Interviewer: How does a small helical protein grip a surface where oily and aromatic side chains lie among charges of both signs? That is the problem at this site on RsfS, the ribosomal silencing factor from Bacillota.

The target sequence is MTALELAGKIVSCIDAKKGEDIKLLDVHDRTTLCDYFVIASGSSTPQLRAMADEIDEKLSELGIDARRREGWETADWLLLDYETVIVHLFRGEVREFYSLERLWRDAQEVDISNMVKPN

The starting minibinder is MSLKEKIKREIEKAETYDDLAKVLFAAVPRFGALYFAGKISKEFVERLKEVYKRAEEKNEKGTGSLEELKEDKREARRILSSN

Here is the predicted structure of the unmutated complex.
């Protein structure tokens, strides 16, 4: 499974749990530590956990487990490390407060229209 | 090996601002998540983010001396050695 295919499945999992403002960033030229970031917002800690659980479950069915998982103590910012793809799930106010997207603003954004459900 | 020790070793290997920026690009958000988990201070993440911003700016402009690089590497490693 390619890194892009993995990222696409992760995006689909987030969308299935109504994740907001989903972005897929190609960062292969910005770091050697992964190829993609997947970034999304949720409105509540239960929703963030639901998105992470969906990712965990669907990828585990394919024999793929996260190398590391961080942030579950407060669930304001969850990080899932799938080696080639790093997933960042934020409660919305956390995403705006720290403006981490300003650090990533020059990264190439991948079109995800084929990874999410049509309206 | 702890995340801090791993990142310090990657910083030591950096020979250019491109190398340093690439390490910090991935490291800052990981420590951001740890701050929100209550495991490290806000100041830790803000200081590391400042070093990343300087490194990225110098890399983008093609500026920065070897001495400036060494100083920025030392600052980042000092931050990572704090509790």
């Amino acid at each position: 499974m390619t890194a892009l295919e993995l990222a696409g499945k992760i995006v689909s999992c987030i969308d299935a749990k109504k994740g907001e403002d989903i972005k897929l960033l190609d960062v292969h030229d910005r770091t050697t530590l992964c190829d993609y970031f997947v970034i999304a917002s949720g409105s509540s800690t239960p929703q963030l956990r639901a998105m992470a659980d969906e990712i965990d479950e669907k990828l585990s069915e394919l024999g793929i487990d996260a190398r590391r998982r961080e942030g579950w103590e407060t669930a304001d910012w969850l990080l899932l490390d799938y080696e080639t793809v790093i997933v960042h799930l934020f409660r919305g106010e956390v995403r705006e407060f720290y403006s981490l997207e300003r650090l990533w603003r020059d990264a190439q954004e991948v079109d995800i229209s084929n990874m999410v459900k049509p309206n | 090996m702890s995340l801090k020790e791993k990142i310090k070793r990657e910083i030591e290997k950096a020979e250019t601002y491109d190398d340093l920026a690439k390490v910090l690009f991935a490291a800052v958000p990981r420590f951001g998540a740890l701050y929100f988990a209550g495991k490290i201070s806000k100041e830790f993440v803000e200081r590391l983010k400042e070093v990343y911003k300087r490194a990225e700016e110098k890399n983008e402009k093609g500026t920065g001396s070897l001495e400036e690089l060494k100083e920025d590497k030392r600052e980042a490693r000092r931050i990572l050695s704090s509790n």

Designer: Every structure and binding effect here is a computed prediction, however plausible, and none is measured.

Interviewer: Take valine 28 to leucine, in the binder's second helix. The valine only grazes target Leu103. Is this variant a stronger binder?

Designer: No, it is predicted to be weaker. It has no reliable pose, so the contacts offer no explanation.

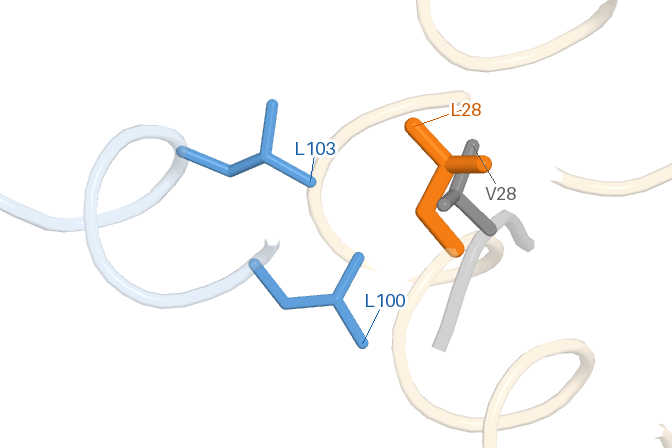
Valine 28 to leucine near target Leu100 and Leu103, with the old side chain gray, the new one orange and target residues blue. Dashes in these pictures mark polar contacts in a single prediction; some don't hold up in repeat predictions, and the text doesn't count them.

Interviewer: Binder Lys22, on the same helix, rests against target Arg30 and Thr31 and hydrogen-bonds to the Thr31 backbone. Does lysine 22 to histidine make it stickier?

Designer: No, less sticky in the model, with an uncertain placement. A short ring may lack lysine's reach.

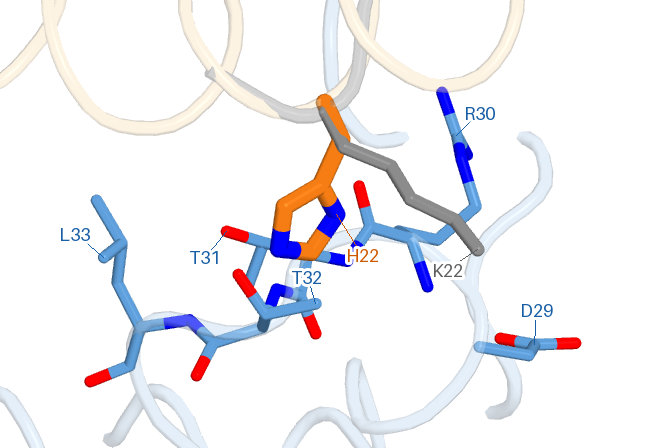
Lysine 22 to histidine, overlaid on the earlier pose beside target Arg30 and Thr31.

Interviewer: Binder Pro29 nestles against target Trp77, Leu100 and Trp104. Does proline 29 to isoleucine strengthen, weaken or preserve binding?

Designer: It weakens it, by this estimate, and no dependable pose emerges. Proline's compact ring may fit among those large side chains better than a branched residue.

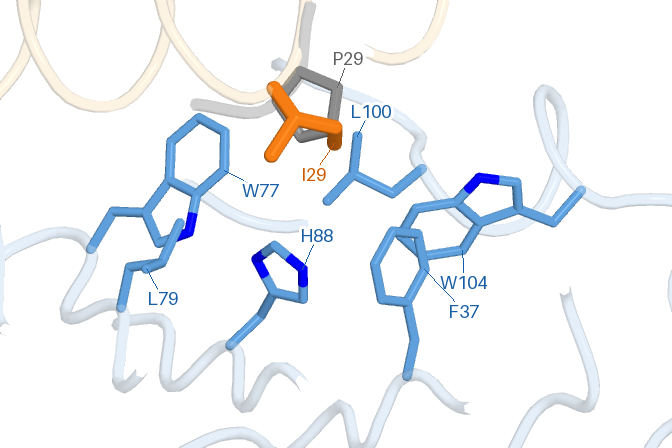
Proline 29 to isoleucine among target Trp77, Leu100 and Trp104.

Interviewer: After lysine 22 to aspartate, at that contact with target Arg30 and Thr31, does the binder attach better?

Designer: No, it is predicted to attach less well, and its position is unclear. An acid near arginine sounds attractive, but aspartate, too, may be short for the job.

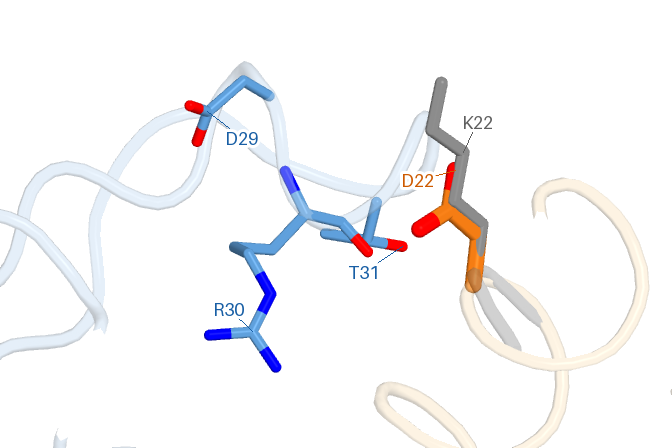
Lysine 22 to aspartate, overlaid on the earlier pose near target Asp29, Arg30 and Thr31.

Interviewer: Binder Ala26 touches target Thr31 and Leu33. Binder Phe36 contacts target Asp76, Trp77, Val94 and Tyr98, with a backbone hydrogen bond to Thr74. What would you expect from alanine 26 to tyrosine plus phenylalanine 36 to tyrosine?

Designer: Weaker binding, likely. The model settles on no pose. Crowding at 26 or a buried hydroxyl at 36 could be responsible.

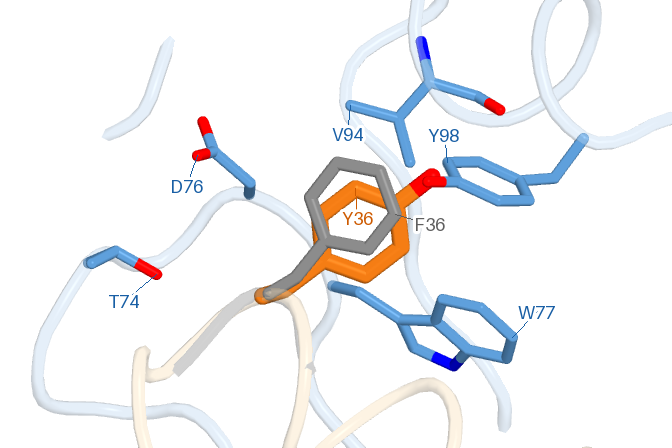
Phenylalanine 36 to tyrosine, overlaid on the earlier pose by target Trp77, Val94 and Tyr98.

Interviewer: Binder Ala33, also on the second helix, touches target Trp77. Is the alanine 33 to valine variant a stronger binder?

Designer: Yes, it is predicted to be stronger, and it becomes the current lead. Valine keeps that contact and reaches target Glu70 and Leu79, probably filling spare room over the strands. Glu70 also switches its salt bridge from binder Arg30 to binder Lys39.

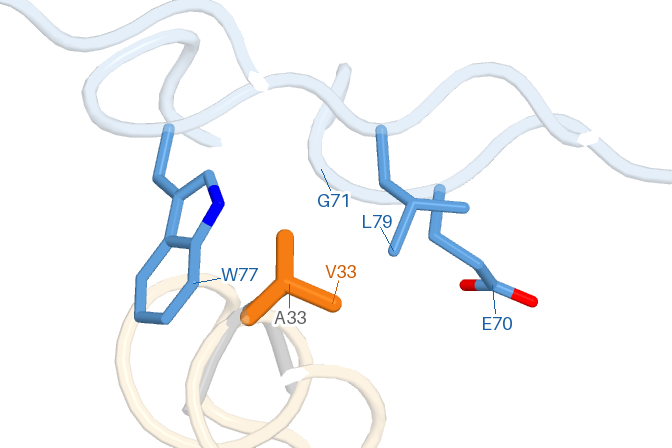
Alanine 33 to valine beside target Glu70, Trp77 and Leu79.

Interviewer: In the third helix, binder Glu56 forms a salt bridge with target Arg30. Does glutamate 56 to tyrosine make the current lead stickier?

Designer: No, less sticky by prediction. The pose is doubtful, though losing the charge pair is a plausible cost.

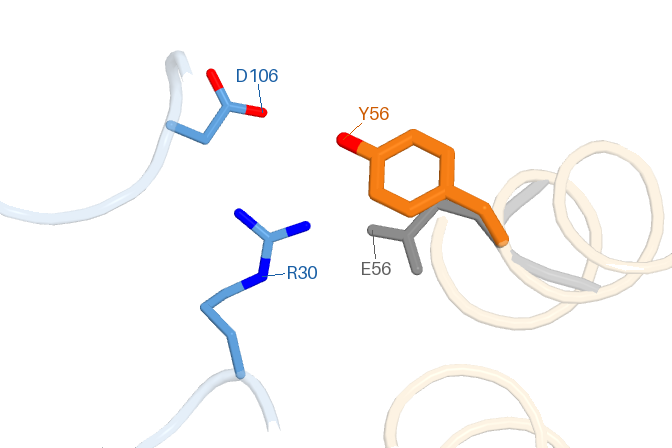
Glutamate 56 to tyrosine, overlaid on the earlier pose near target Arg30 and Asp106.

Interviewer: Binder Leu3, in the first helix, brushes target Arg68, and binder Lys49, in the third, brushes target Tyr98. What is your estimate for leucine 3 to lysine with lysine 49 to glutamate?

Designer: The pair weakens binding, by this estimate. Binder Lys3 gains a salt bridge to target Glu70, while binder Glu49 only skims target Tyr98, Ser99, Leu100 and Leu103. An acid beside those leucines may be unwelcome, but either substitution could be at fault.

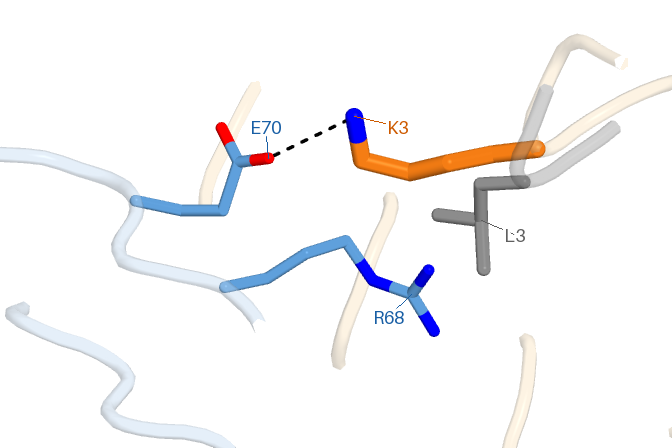
Leucine 3 to lysine near target Arg68 and Glu70.

Interviewer: Binder Phe25, on the second helix, lies against target Val27, Arg30, Thr31, Phe37, Leu103 and Trp104. After phenylalanine 25 to histidine, does the binder attach better?

Designer: No, it attaches far less well in the prediction, with no trustworthy pose. A smaller, polar ring presumably fills this largely oily pocket poorly.

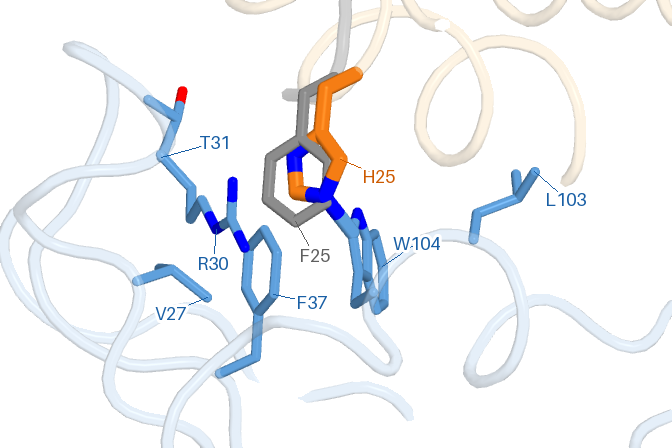
Phenylalanine 25 to histidine amid target Val27, Phe37, Leu103 and Trp104.

Interviewer: Binder Ser2, in the opening loop, has no steady contact, and binder Lys6, in the first helix, sits near the like charge of target Arg67. What would you expect from serine 2 to tyrosine with lysine 6 to arginine?

Designer: Stronger binding, probably, and both join the current lead. Binder Tyr2 lies against target Arg68, while binder Arg6 still faces target Arg67. Aromatic rings pair well with arginine, which could explain the gain, but neither substitution is tested alone.

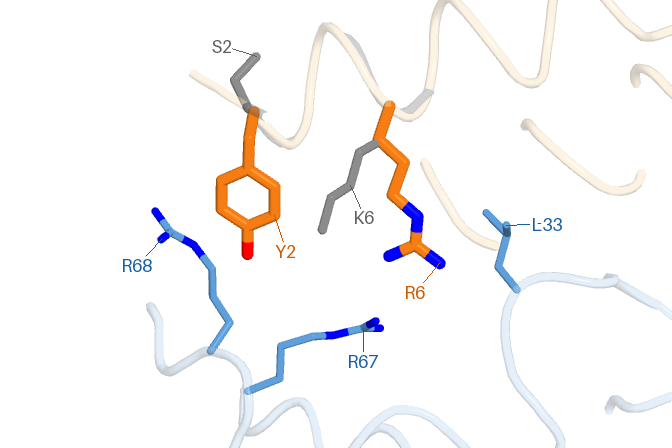
Serine 2 to tyrosine and lysine 6 to arginine near target Arg67 and Arg68.

Interviewer: Binder Phe36 now contacts target Trp77, Val94 and Phe97 and keeps its backbone bond to Thr74. Is the phenylalanine 36 to leucine variant a stronger binder?

Designer: No, it is predicted to be far weaker. Leucine keeps the same partners. Elsewhere, binder Pro29 gains contact with target Trp77 and binder Glu10 loses target Leu33. That hardly explains so large a drop, though a flat ring may suit these aromatic neighbours better.

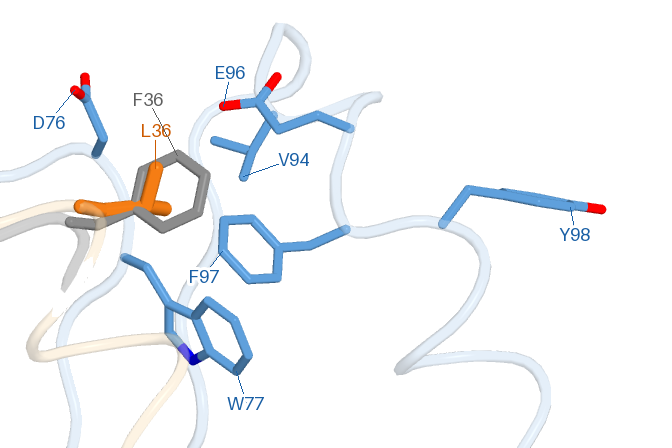
Phenylalanine 36 to leucine beside target Trp77, Val94 and Phe97.

Interviewer: Binder Arg30, on the second helix, touches target Leu79 and forms a salt bridge with Asp81, close to the target's positive Arg67. Does arginine 30 to tyrosine make it stickier?

Designer: Yes, far stickier in the model, so this is now the current lead. Tyrosine lies against target Glu70 and Leu79. Binder Arg6 leaves target Arg67 and takes over the Asp81 bridge, and binder Leu3 settles onto target Leu79 and Ile86, although binder Ala26 loses target Thr31. Removing a charge probably eases repulsion and lets the first helix close in.

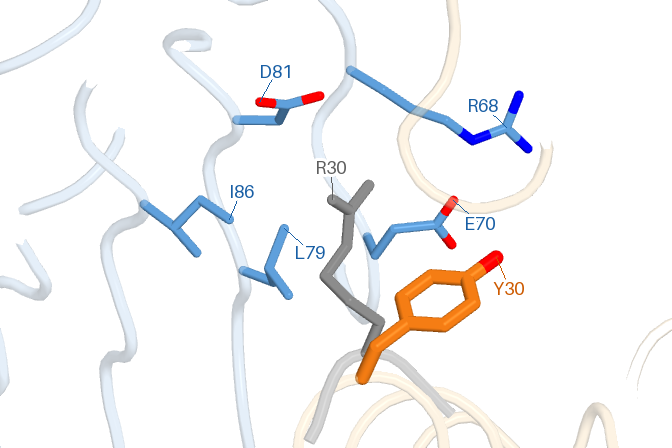
Arginine 30 to tyrosine near target Glu70, Leu79, Asp81 and Ile86.

Interviewer: Binder Lys22 still holds target Arg30 and Thr31, and binder Phe36 meets target Asp76, Trp77, Val94 and Phe97. Does lysine 22 to asparagine with phenylalanine 36 to methionine strengthen, weaken or preserve binding?

Designer: It weakens it greatly, by this estimate. The backbone hydrogen bonds survive, but asparagine no longer packs against target Thr31, and methionine loses target Asp76 and Phe97. Both probably cover less surface, and their shares of the loss cannot be separated.

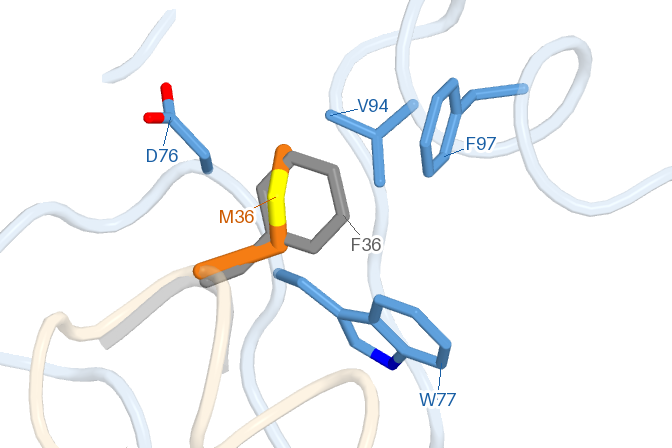
Phenylalanine 36 to methionine near target Asp76, Trp77, Val94 and Phe97.

Interviewer: With binder Lys22 on that same target loop and binder Lys49 now against target Tyr98, does it attach better after lysine 22 to valine and lysine 49 to methionine?

Designer: No, it is predicted to attach much less well, without a credible pose. Another shorter residue at 22 fits the idea that reach matters, but the methionine could contribute.

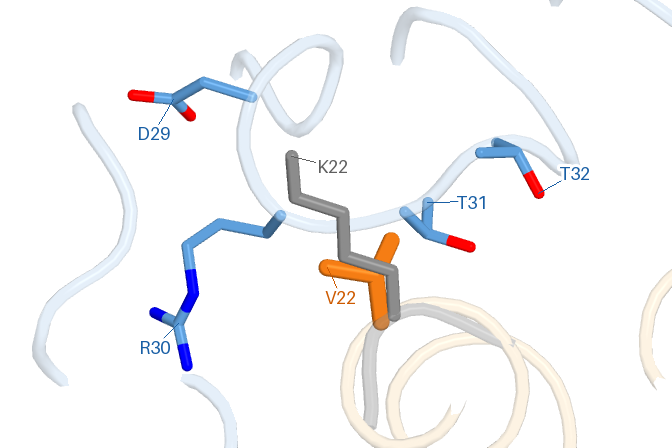
Lysine 22 to valine, overlaid on the earlier pose beside target Arg30 and Thr31.

Interviewer: Binder Val33 sits against target Glu70, Trp77 and Leu79. What would you expect from valine 33 to isoleucine?

Designer: Much weaker binding, likely. Isoleucine keeps those partners, and binder Glu56 regains its bridge to target Arg30. But binder Glu10 loses target Leu33, and binder Pro29 loses target Leu103. The extra carbon may overfill the space that valine fits, nudging the binder out of place.

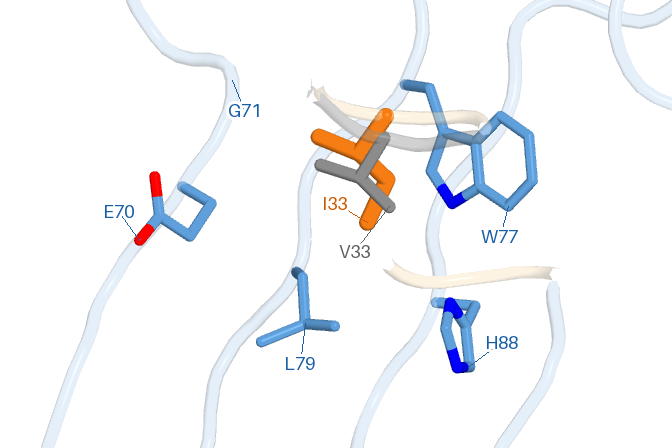
Valine 33 to isoleucine beside target Glu70, Trp77 and Leu79.

Interviewer: Binder Lys42, in the third helix, leans on target Tyr98. Is the lysine 42 to proline variant a stronger binder?

Designer: No, it is predicted to be about equivalent, so the current lead stays. Proline scarcely reaches that tyrosine, suggesting the contact adds little.

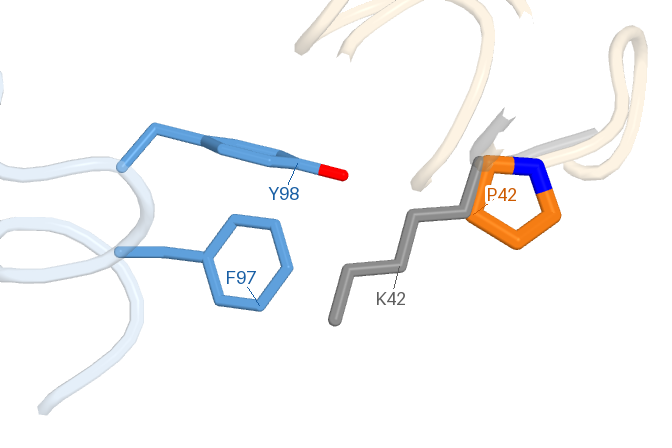
Lysine 42 to proline near target Phe97 and Tyr98.

Interviewer: Which design comes out best overall?

Designer: The one combining serine 2 to tyrosine, lysine 6 to arginine, arginine 30 to tyrosine and alanine 33 to valine. It is predicted to bind far better than the start, with a confidently modelled interface.

Its sequence is MYLKERIKREIEKAETYDDLAKVLFAAVPYFGVLYFAGKISKEFVERLKEVYKRAEEKNEKGTGSLEELKEDKREARRILSSN

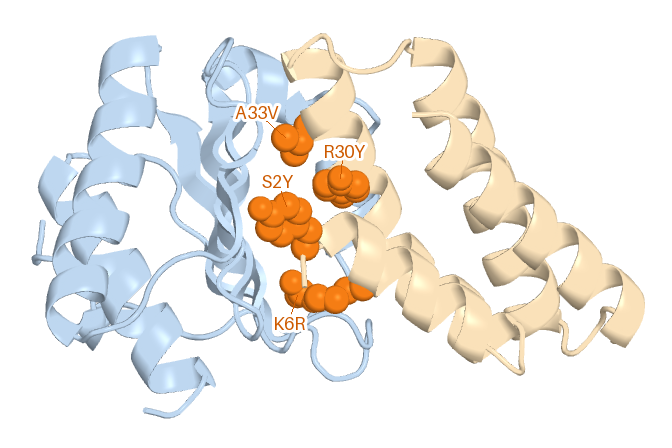
The final complex, with the target pale blue, the binder pale orange and side chains that differ from the start as orange spheres.

Interviewer: What does this target want from a binder?

Designer: The predictions favor a closely fitted, mostly nonpolar face on the second helix. Binder Phe25 fills the pocket by target Phe37 and Trp104, compact Pro29 lies against the tryptophans, and Phe36 meets target Trp77 and Phe97. Over target Leu79, they favor an uncharged tyrosine at binder position 30 and valine at 33, where alanine seems too small and isoleucine too large.

Around that core, they favor the long Lys22 against the target's Thr31 loop, an acid at 56 and, as a pair, binder Tyr2 and Arg6 by target Arg68 and Asp81. Position 42 looks tolerant. They disfavor a polar ring at 25, losing the ring at 36, extra bulk at 28 or 29, and a positive charge at 30 near the target's arginines.